The target is a polyketide cyclase from Ilumatobacter.

Target sequence: MGIASEHLVRFAASRAEVWAALTRTDRYRSWWPWLRDFDGRGFDEGERWQCAVRPPLPYTLRFAITLTEVVTHEFVGARLDGDIVGHAQLGLHDAEHGCVLELVSDLHAAGGVAGFVGRYIPPLARFGHDWVIENGAQQFRAAELAPSAGDQVPE

Starting minibinder: SEEEIRRIIAQYPAFYYGISEEELLREFAEFLRRYGGGEAREELKRIIKSKSLEELLRRFAAFVKKYRLSEKETILAFHIVMPKRSEYLEANN

Structure prediction before any mutation:
Amino acid sequence: MGIASEHLVRFAASRAEVWAALTRTDRYRSWWPWLRDFDGRGFDEGERWQCAVRPPLPYTLRFAITLTEVVTHEFVGARLDGDIVGHAQLGLHDAEHGCVLELVSDLHAAGGVAGFVGRYIPPLARFGHDWVIENGAQQFRAAELAPSAGDQVPE
Amino acid sequence: SEEEIRRIIAQYPAFYYGISEEELLREFAEFLRRYGGGEAREELKRIIKSKSLEELLRRFAAFVKKYRLSEKETILAFHIVMPKRSEYLEANN
Repeated sequence: MGIASEHLVRFAASRAEVWAALTRTDRYRSWWPWLRDFDGRGFDEGERWQCAVRPPLPYTLRFAITLTEVVTHEFVGARLDGDIVGHAQLGLHDAEHGCVLELVSDLHAAGGVAGFVGRYIPPLARFGHDWVIENGAQQFRAAELAPSAGDQVPE
Repeated sequence: SEEEIRRIIAQYPAFYYGISEEELLREFAEFLRRYGGGEAREELKRIIKSKSLEELLRRFAAFVKKYRLSEKETILAFHIVMPKRSEYLEANN
């Protein structure tokens, strides 16, 4: 059974700034140490990213993310397949002093060890999922969107 | 032991549980008070000593079911039986 989740992450940066940072797929592995392998070359609709993720769990998840819809500065829709199956969406919304990133997903582990954990120890699967999202958002903010992080001179 | 619990907590910042480090320490101590003795303790020790990941997870799942662990208890127990958590936090390798 899948893990449905919704996460909201506030940024002091504009939607355009956050979007520009998110398109730096060449930077993803430096932001996210748990992203053990990543071959994405672009952020356009139709792109397919091969990923290997090591959550705080004793296994590595290998899956592909296909960007099914991309609306610049606003929305990304994605389908996941492989060890993780399902859908995810990323929305950017204006806010008083920046923007809010909304990440909505419905994902499940397709088999193997991760599938066993999802089936028989669901709280552990949710823990791993939530950790990756929440920790990933904090790491992204720290690396690219702290004061002047996306500029040439960090503050 | 309290020192072992503090080592575990240092690897998972309190934001992870939405509580302070001191409260997280108390949650682990309470867990060990309930399950750190008797048959449950011996079962936890057997899980820790599993020879493979598959065996560990099977035994852990059985433990969760047998003792009807809550979601919070399940996460706490996992941190106890899987002491090599630094390998997962070092996913930045």

All structures and binding changes described here are computational predictions, not experimental observations.

The first variant is T74->Y, on helix 5 of the binder, where the threonine rests against target P123. The mutation is predicted to impair binding severely, and the starting design remains the running best. No reliable bound arrangement emerges, so there are no new contacts to inspect. Most likely the space beside the proline suits a small side chain and cannot take a tyrosine ring.

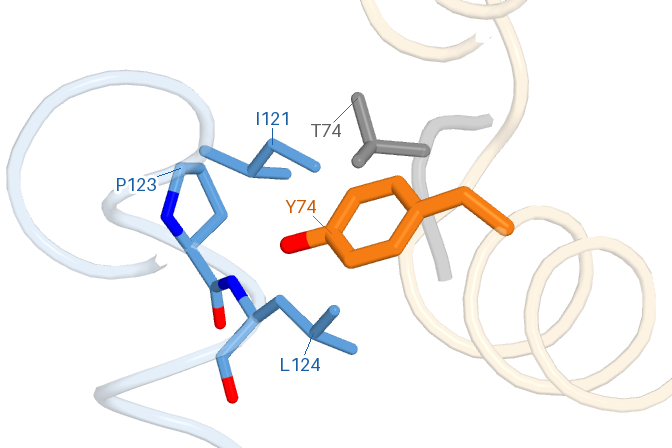
T74->Y with target I121, P123 and L124, showing the old side chain in gray, the new one in orange and target residues in blue. Here and below, any dashes link polar atoms that lie close in one sampled model; some don't hold up in repeat predictions, and the text doesn't count them.

On helix 6, A91->K replaces an alanine that only grazes target P33. Predicted binding is essentially unchanged, and the mutation is not kept. The binder shifts and the lysine brushes target R54, so one marginal contact appears to have been traded for another.

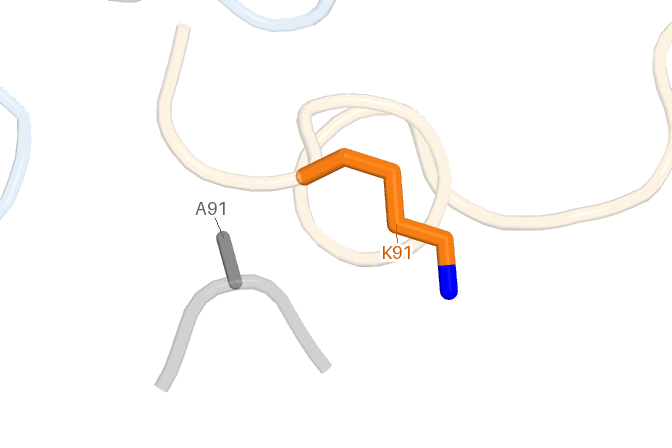
A91->K, with the old binder overlaid on the new pose and no target residue near enough to draw.

The next variant pairs I75->T with N93->Y. Binder I75, on helix 5, lies against target P123, L124 and F127, while N93, at the chain's end, has no consistent target contact. Predicted binding is reduced, so both are dropped. T75 retains only the contact with target F127, and Y93 finds no steady partner. The smaller, more polar threonine probably covers this hydrophobic patch less well, although the two mutations are not tested separately.

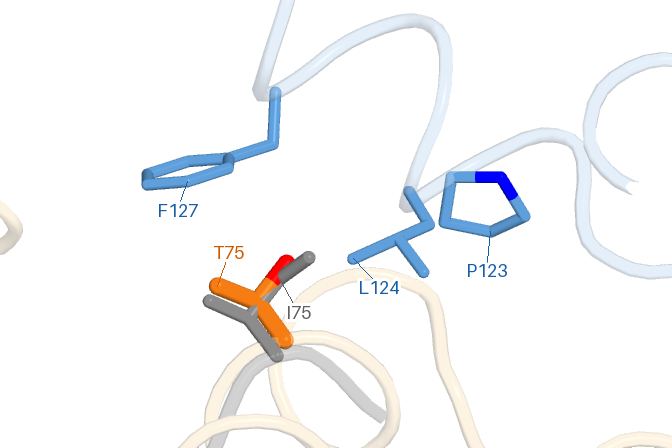
I75->T with target P123, L124 and F127.

R58->F, F78->K and E87->N come together. Binder R58 (helix 4) leans on target F116, F78 (helix 5) sits against target L57, P58 and L124, and E87 (helix 6) has no steady partner on the target. The combination is predicted to impair binding greatly and is discarded. The binder can no longer be placed with confidence. F78->K is my main suspect, since it puts a charge among nonpolar side chains, but the other two may contribute.

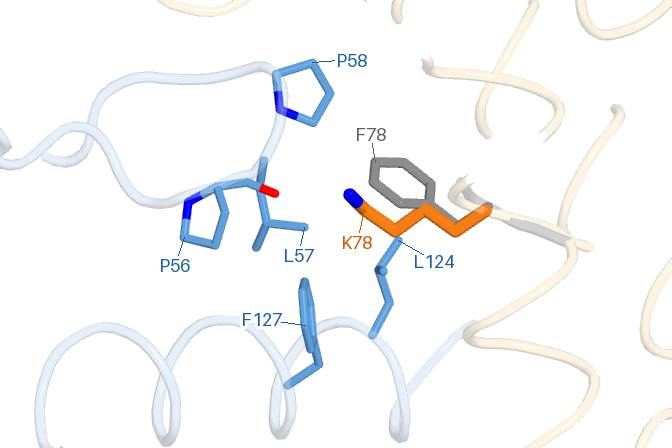
F78->K, overlaid on the earlier pose, with target P56, L57, P58, L124 and F127.

A61->S adds a hydroxyl to a helix 4 alanine whose methyl group meets target F116 and I121. This is predicted to impair binding, and alanine stays. The serine hydrogen bonds to the backbone of target Y120, with the binder in a different pose. A hydroxyl must shed water to enter a greasy site, and the new bond apparently does not make up for the disturbed nonpolar fit.

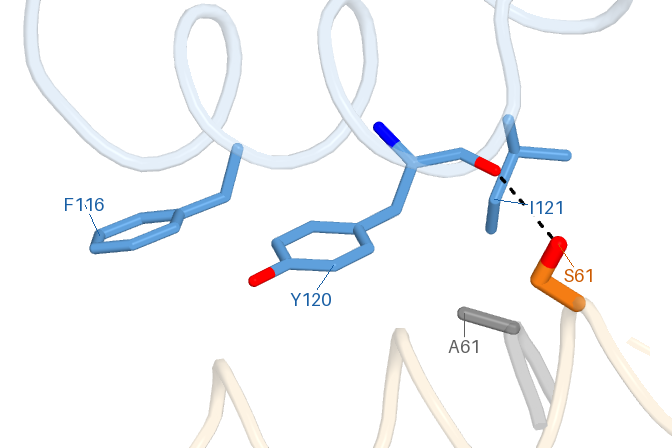
A61->S with target F116, Y120 and I121.

Another variant combines L53->Y, E71->D and F78->L. Binder L53 (helix 4) touches target P58 and V113, E71 (helix 5) touches target P123, and F78 spans target L57, P58 and L124. Predicted binding is sharply reduced, leaving the running best as it was. No trustworthy complex is obtained. Tyrosine may crowd position 53, and leucine may underfill the space of the F78 ring, but the blame cannot be assigned to any one mutation.

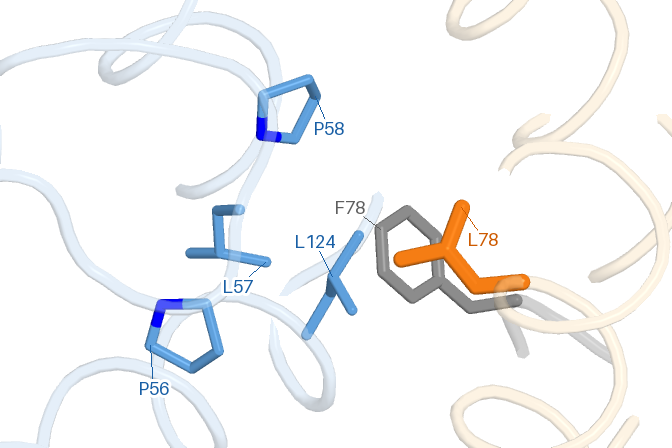
F78->L, overlaid on the earlier pose, with target P56, L57, P58 and L124.

E2->Y and Q11->R change two helix 1 residues, neither in steady contact with the target. The pair is predicted to improve binding, and this variant becomes the running best. Y2 and R11 make no steady target contact either, so the contacts do not explain the gain. An effect on the helix itself or on overall charge, which becomes more positive, is possible.

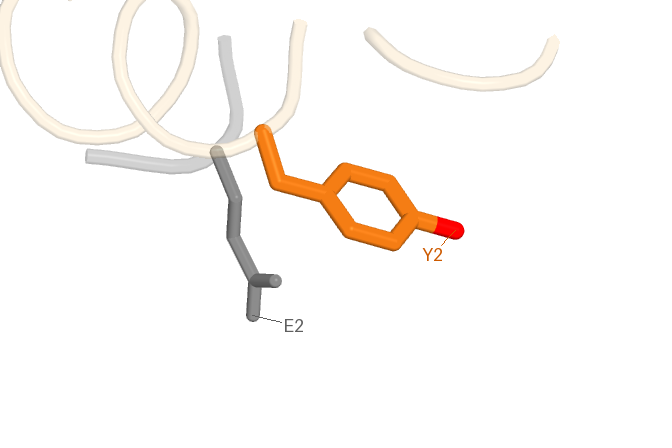
E2->Y, with no target residue near enough to draw.

On that new background, I9->L swaps another helix 1 residue without a regular target contact for its isomer. Predicted binding stays about the same, and I9 is retained. The leucine does not engage the target either. Elsewhere, binder I75 loses its contact with target L124, at no evident cost.

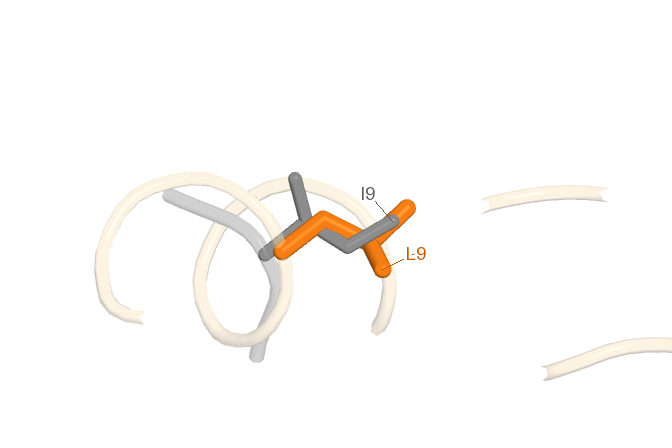
I9->L, with no target residue within drawing range.

I9->L is then combined with L53->G and T74->V. Of the old residues, I9 has no steady target contact, L53 meets target P58 and V113, and T74 meets target P123. Overall, predicted binding is roughly unchanged, and the variant is not adopted. L9 still has no partner, G53 only skims target P58, and V74 holds on to target P123. The pose shifts: binder L57 and R58 leave target F116, binder L57 picks up target P58 and Y59, and binder F60 reaches target L124. This repacking may compensate for the missing leucine, so a neutral result need not mean that L53 does nothing.

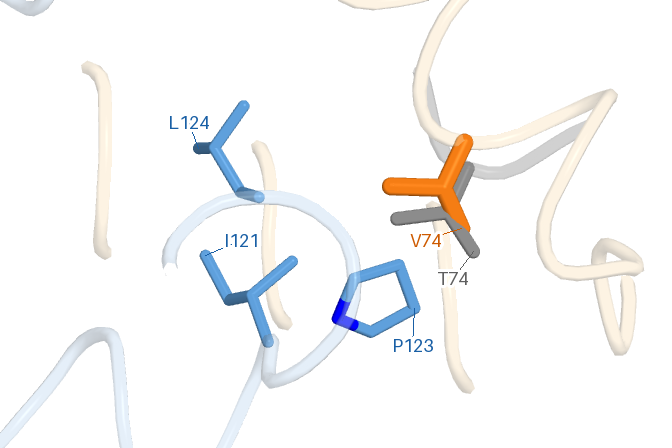
T74->V with target I121, P123 and L124.

T74->V by itself replaces the hydroxyl of the threonine beside target P123 with a methyl group. It leaves predicted binding about level, so the running best keeps threonine. Valine makes the same contact with the proline. The two side chains have nearly the same shape, and together with the tyrosine result this suggests that size matters more here than polarity.

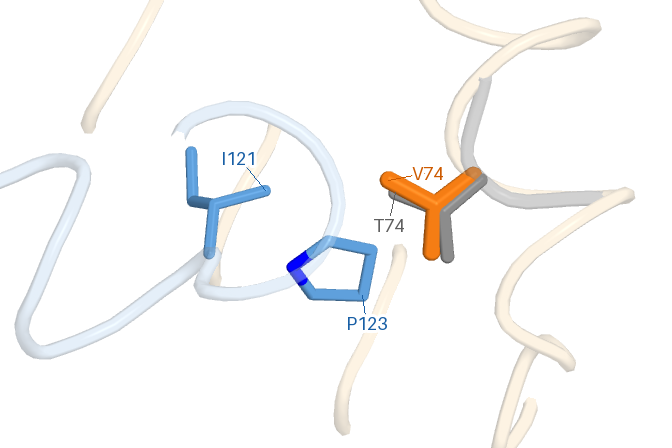
T74->V with target I121 and P123.

The following variant carries F15->R, E71->D and T74->V. In the running best, F15 (helix 1) just brushes target N135, E71 touches target P123 and forms a salt bridge with target R126, and T74 also touches P123. Predicted binding is improved, and all three mutations are carried forward. R15 hydrogen bonds to target Q138, while D71 and V74 stay against P123 and the salt bridge is gone. Replacing a little-used aromatic ring with a long hydrogen bond donor plausibly suits this polar stretch of the target. Still, although T74->V alone is neutral, nothing separates the effect of R15 from that of D71 or of the combination.

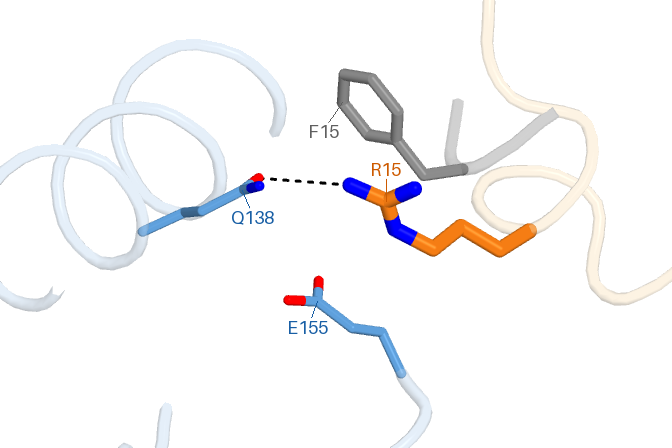
F15->R, with the old binder overlaid on the new pose, alongside target Q138 and E155.

I8->G removes a helix 1 side chain that has no lasting contact with the target. The mutation is predicted to improve binding and joins the running best. G8 makes no steady target contact itself, but binder Y12, one turn along, now lies against target W131. Glycine usually destabilizes a helix, yet here the lost bulk or added flexibility may let Y12 settle onto the tryptophan.

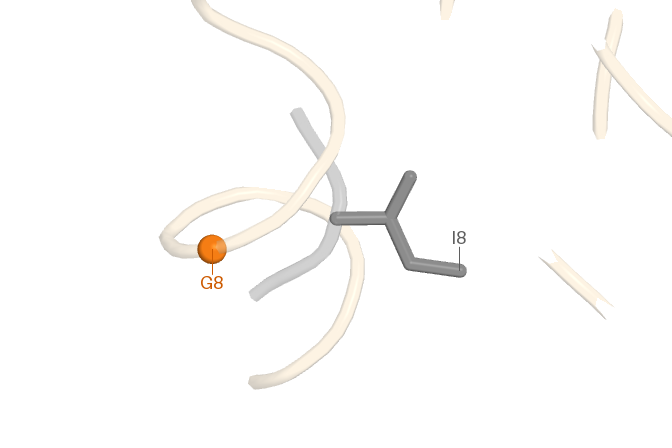
I8->G, with the old binder overlaid on the new pose and no target residue close enough to show.

On binder helix 4, L57->K changes a leucine nestled against target F116 and V117. Predicted binding is drastically reduced, and the leucine stays. The variant has no dependable bound pose. The likely cause is the cost of burying a charged amino group against two side chains that cannot hydrogen bond to it.

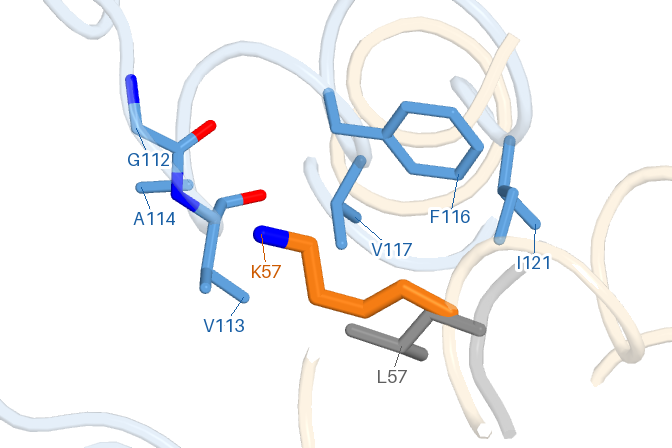
Binder L57->K, overlaid on the earlier pose, with target residues including V113, F116, V117 and I121.

F60->W, I75->T and H79->F are made together. Binder F60 (helix 4) contacts target I121, I75 now contacts target L124 and F127, and H79 (helix 5) also meets F127. The set is predicted to impair binding and is not kept. W60 and F79 preserve their predecessors' partners. T75 keeps target F127 and hydrogen bonds to the backbone of target P123 but loses L124, and binder F78 loses target L57. Both variants containing I75->T fare worse, which points toward a need for nonpolar bulk there, though neither isolates it and the larger rings could also disturb the fit.

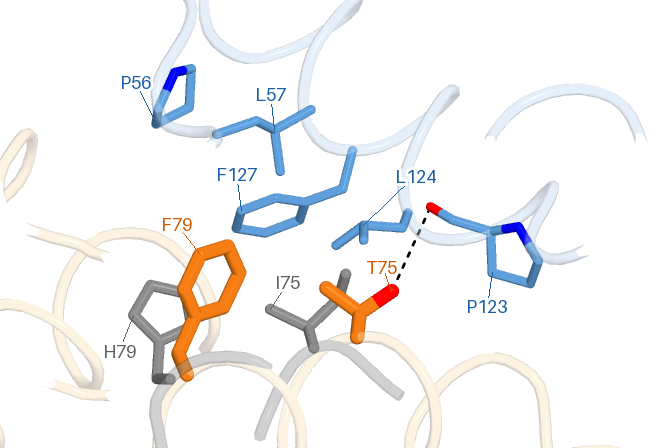
I75->T and H79->F with target P56, L57, P123, L124 and F127.

Y16->F takes the hydroxyl off a helix 1 tyrosine that lies against target F127 and D130 and hydrogen bonds to D130. Predicted binding is about the same, and tyrosine is retained. F16 has no steady target contact, so the contacts alone would suggest a loss. Perhaps the tyrosine's interactions bring little net benefit, as is common for hydrogen bonds that compete with water.

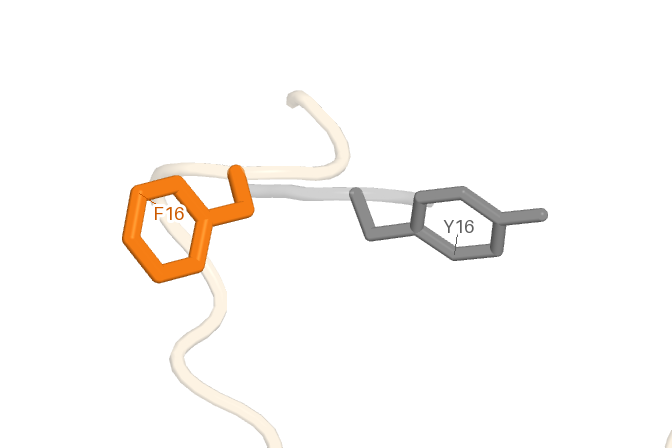
Y16->F, with the old binder overlaid on the new pose and no target residue near enough to draw.

The best design overall carries E2->Y, I8->G, Q11->R, F15->R, E71->D and T74->V. Its predicted binding is greatly improved over the start, and its interface is modelled with confidence.

Final sequence: SYEEIRRGIARYPARYYGISEEELLREFAEFLRRYGGGEAREELKRIIKSKSLEELLRRFAAFVKKYRLSDKEVILAFHIVMPKRSEYLEANN

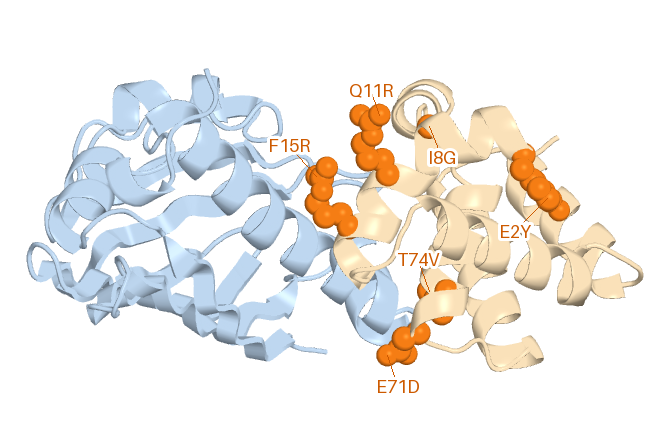
The whole final complex, with the target in pale blue, the binder in pale orange and side chains that differ from the start as orange spheres.

For this target, the predictions favor a largely hydrophobic face on binder helices 4 and 5. On helix 4, leucines at 53 and 57 cover target P58, V113, F116 and V117, while aromatic F60 and small, nonpolar A61 meet target I121. On helix 5, position 74 needs a compact side chain such as valine or threonine against target P123, which binder D71 also touches. Bulky, nonpolar I75 and F78, flanked by H79 and M82, cover target L57, P58, L124 and F127.

Around that core, the predictions favor a helix 1 offering aromatic rings and hydrogen bonds: Y12 on target F127 and W131, bonding to the latter's backbone, and R15 reaching target Q138. The bond from binder Y16 to target D130 appears dispensable, and the one from binder E90 to the backbone of target Y59 is untested. Every predicted gain includes a helix 1 mutation, sometimes at positions with no steady target contact. The things to avoid are lysine at binder position 57, a hydroxyl at 61 and a large ring at 74. On the weaker evidence of combined mutations, the predictions also favor leaving I75 and F78 as they are.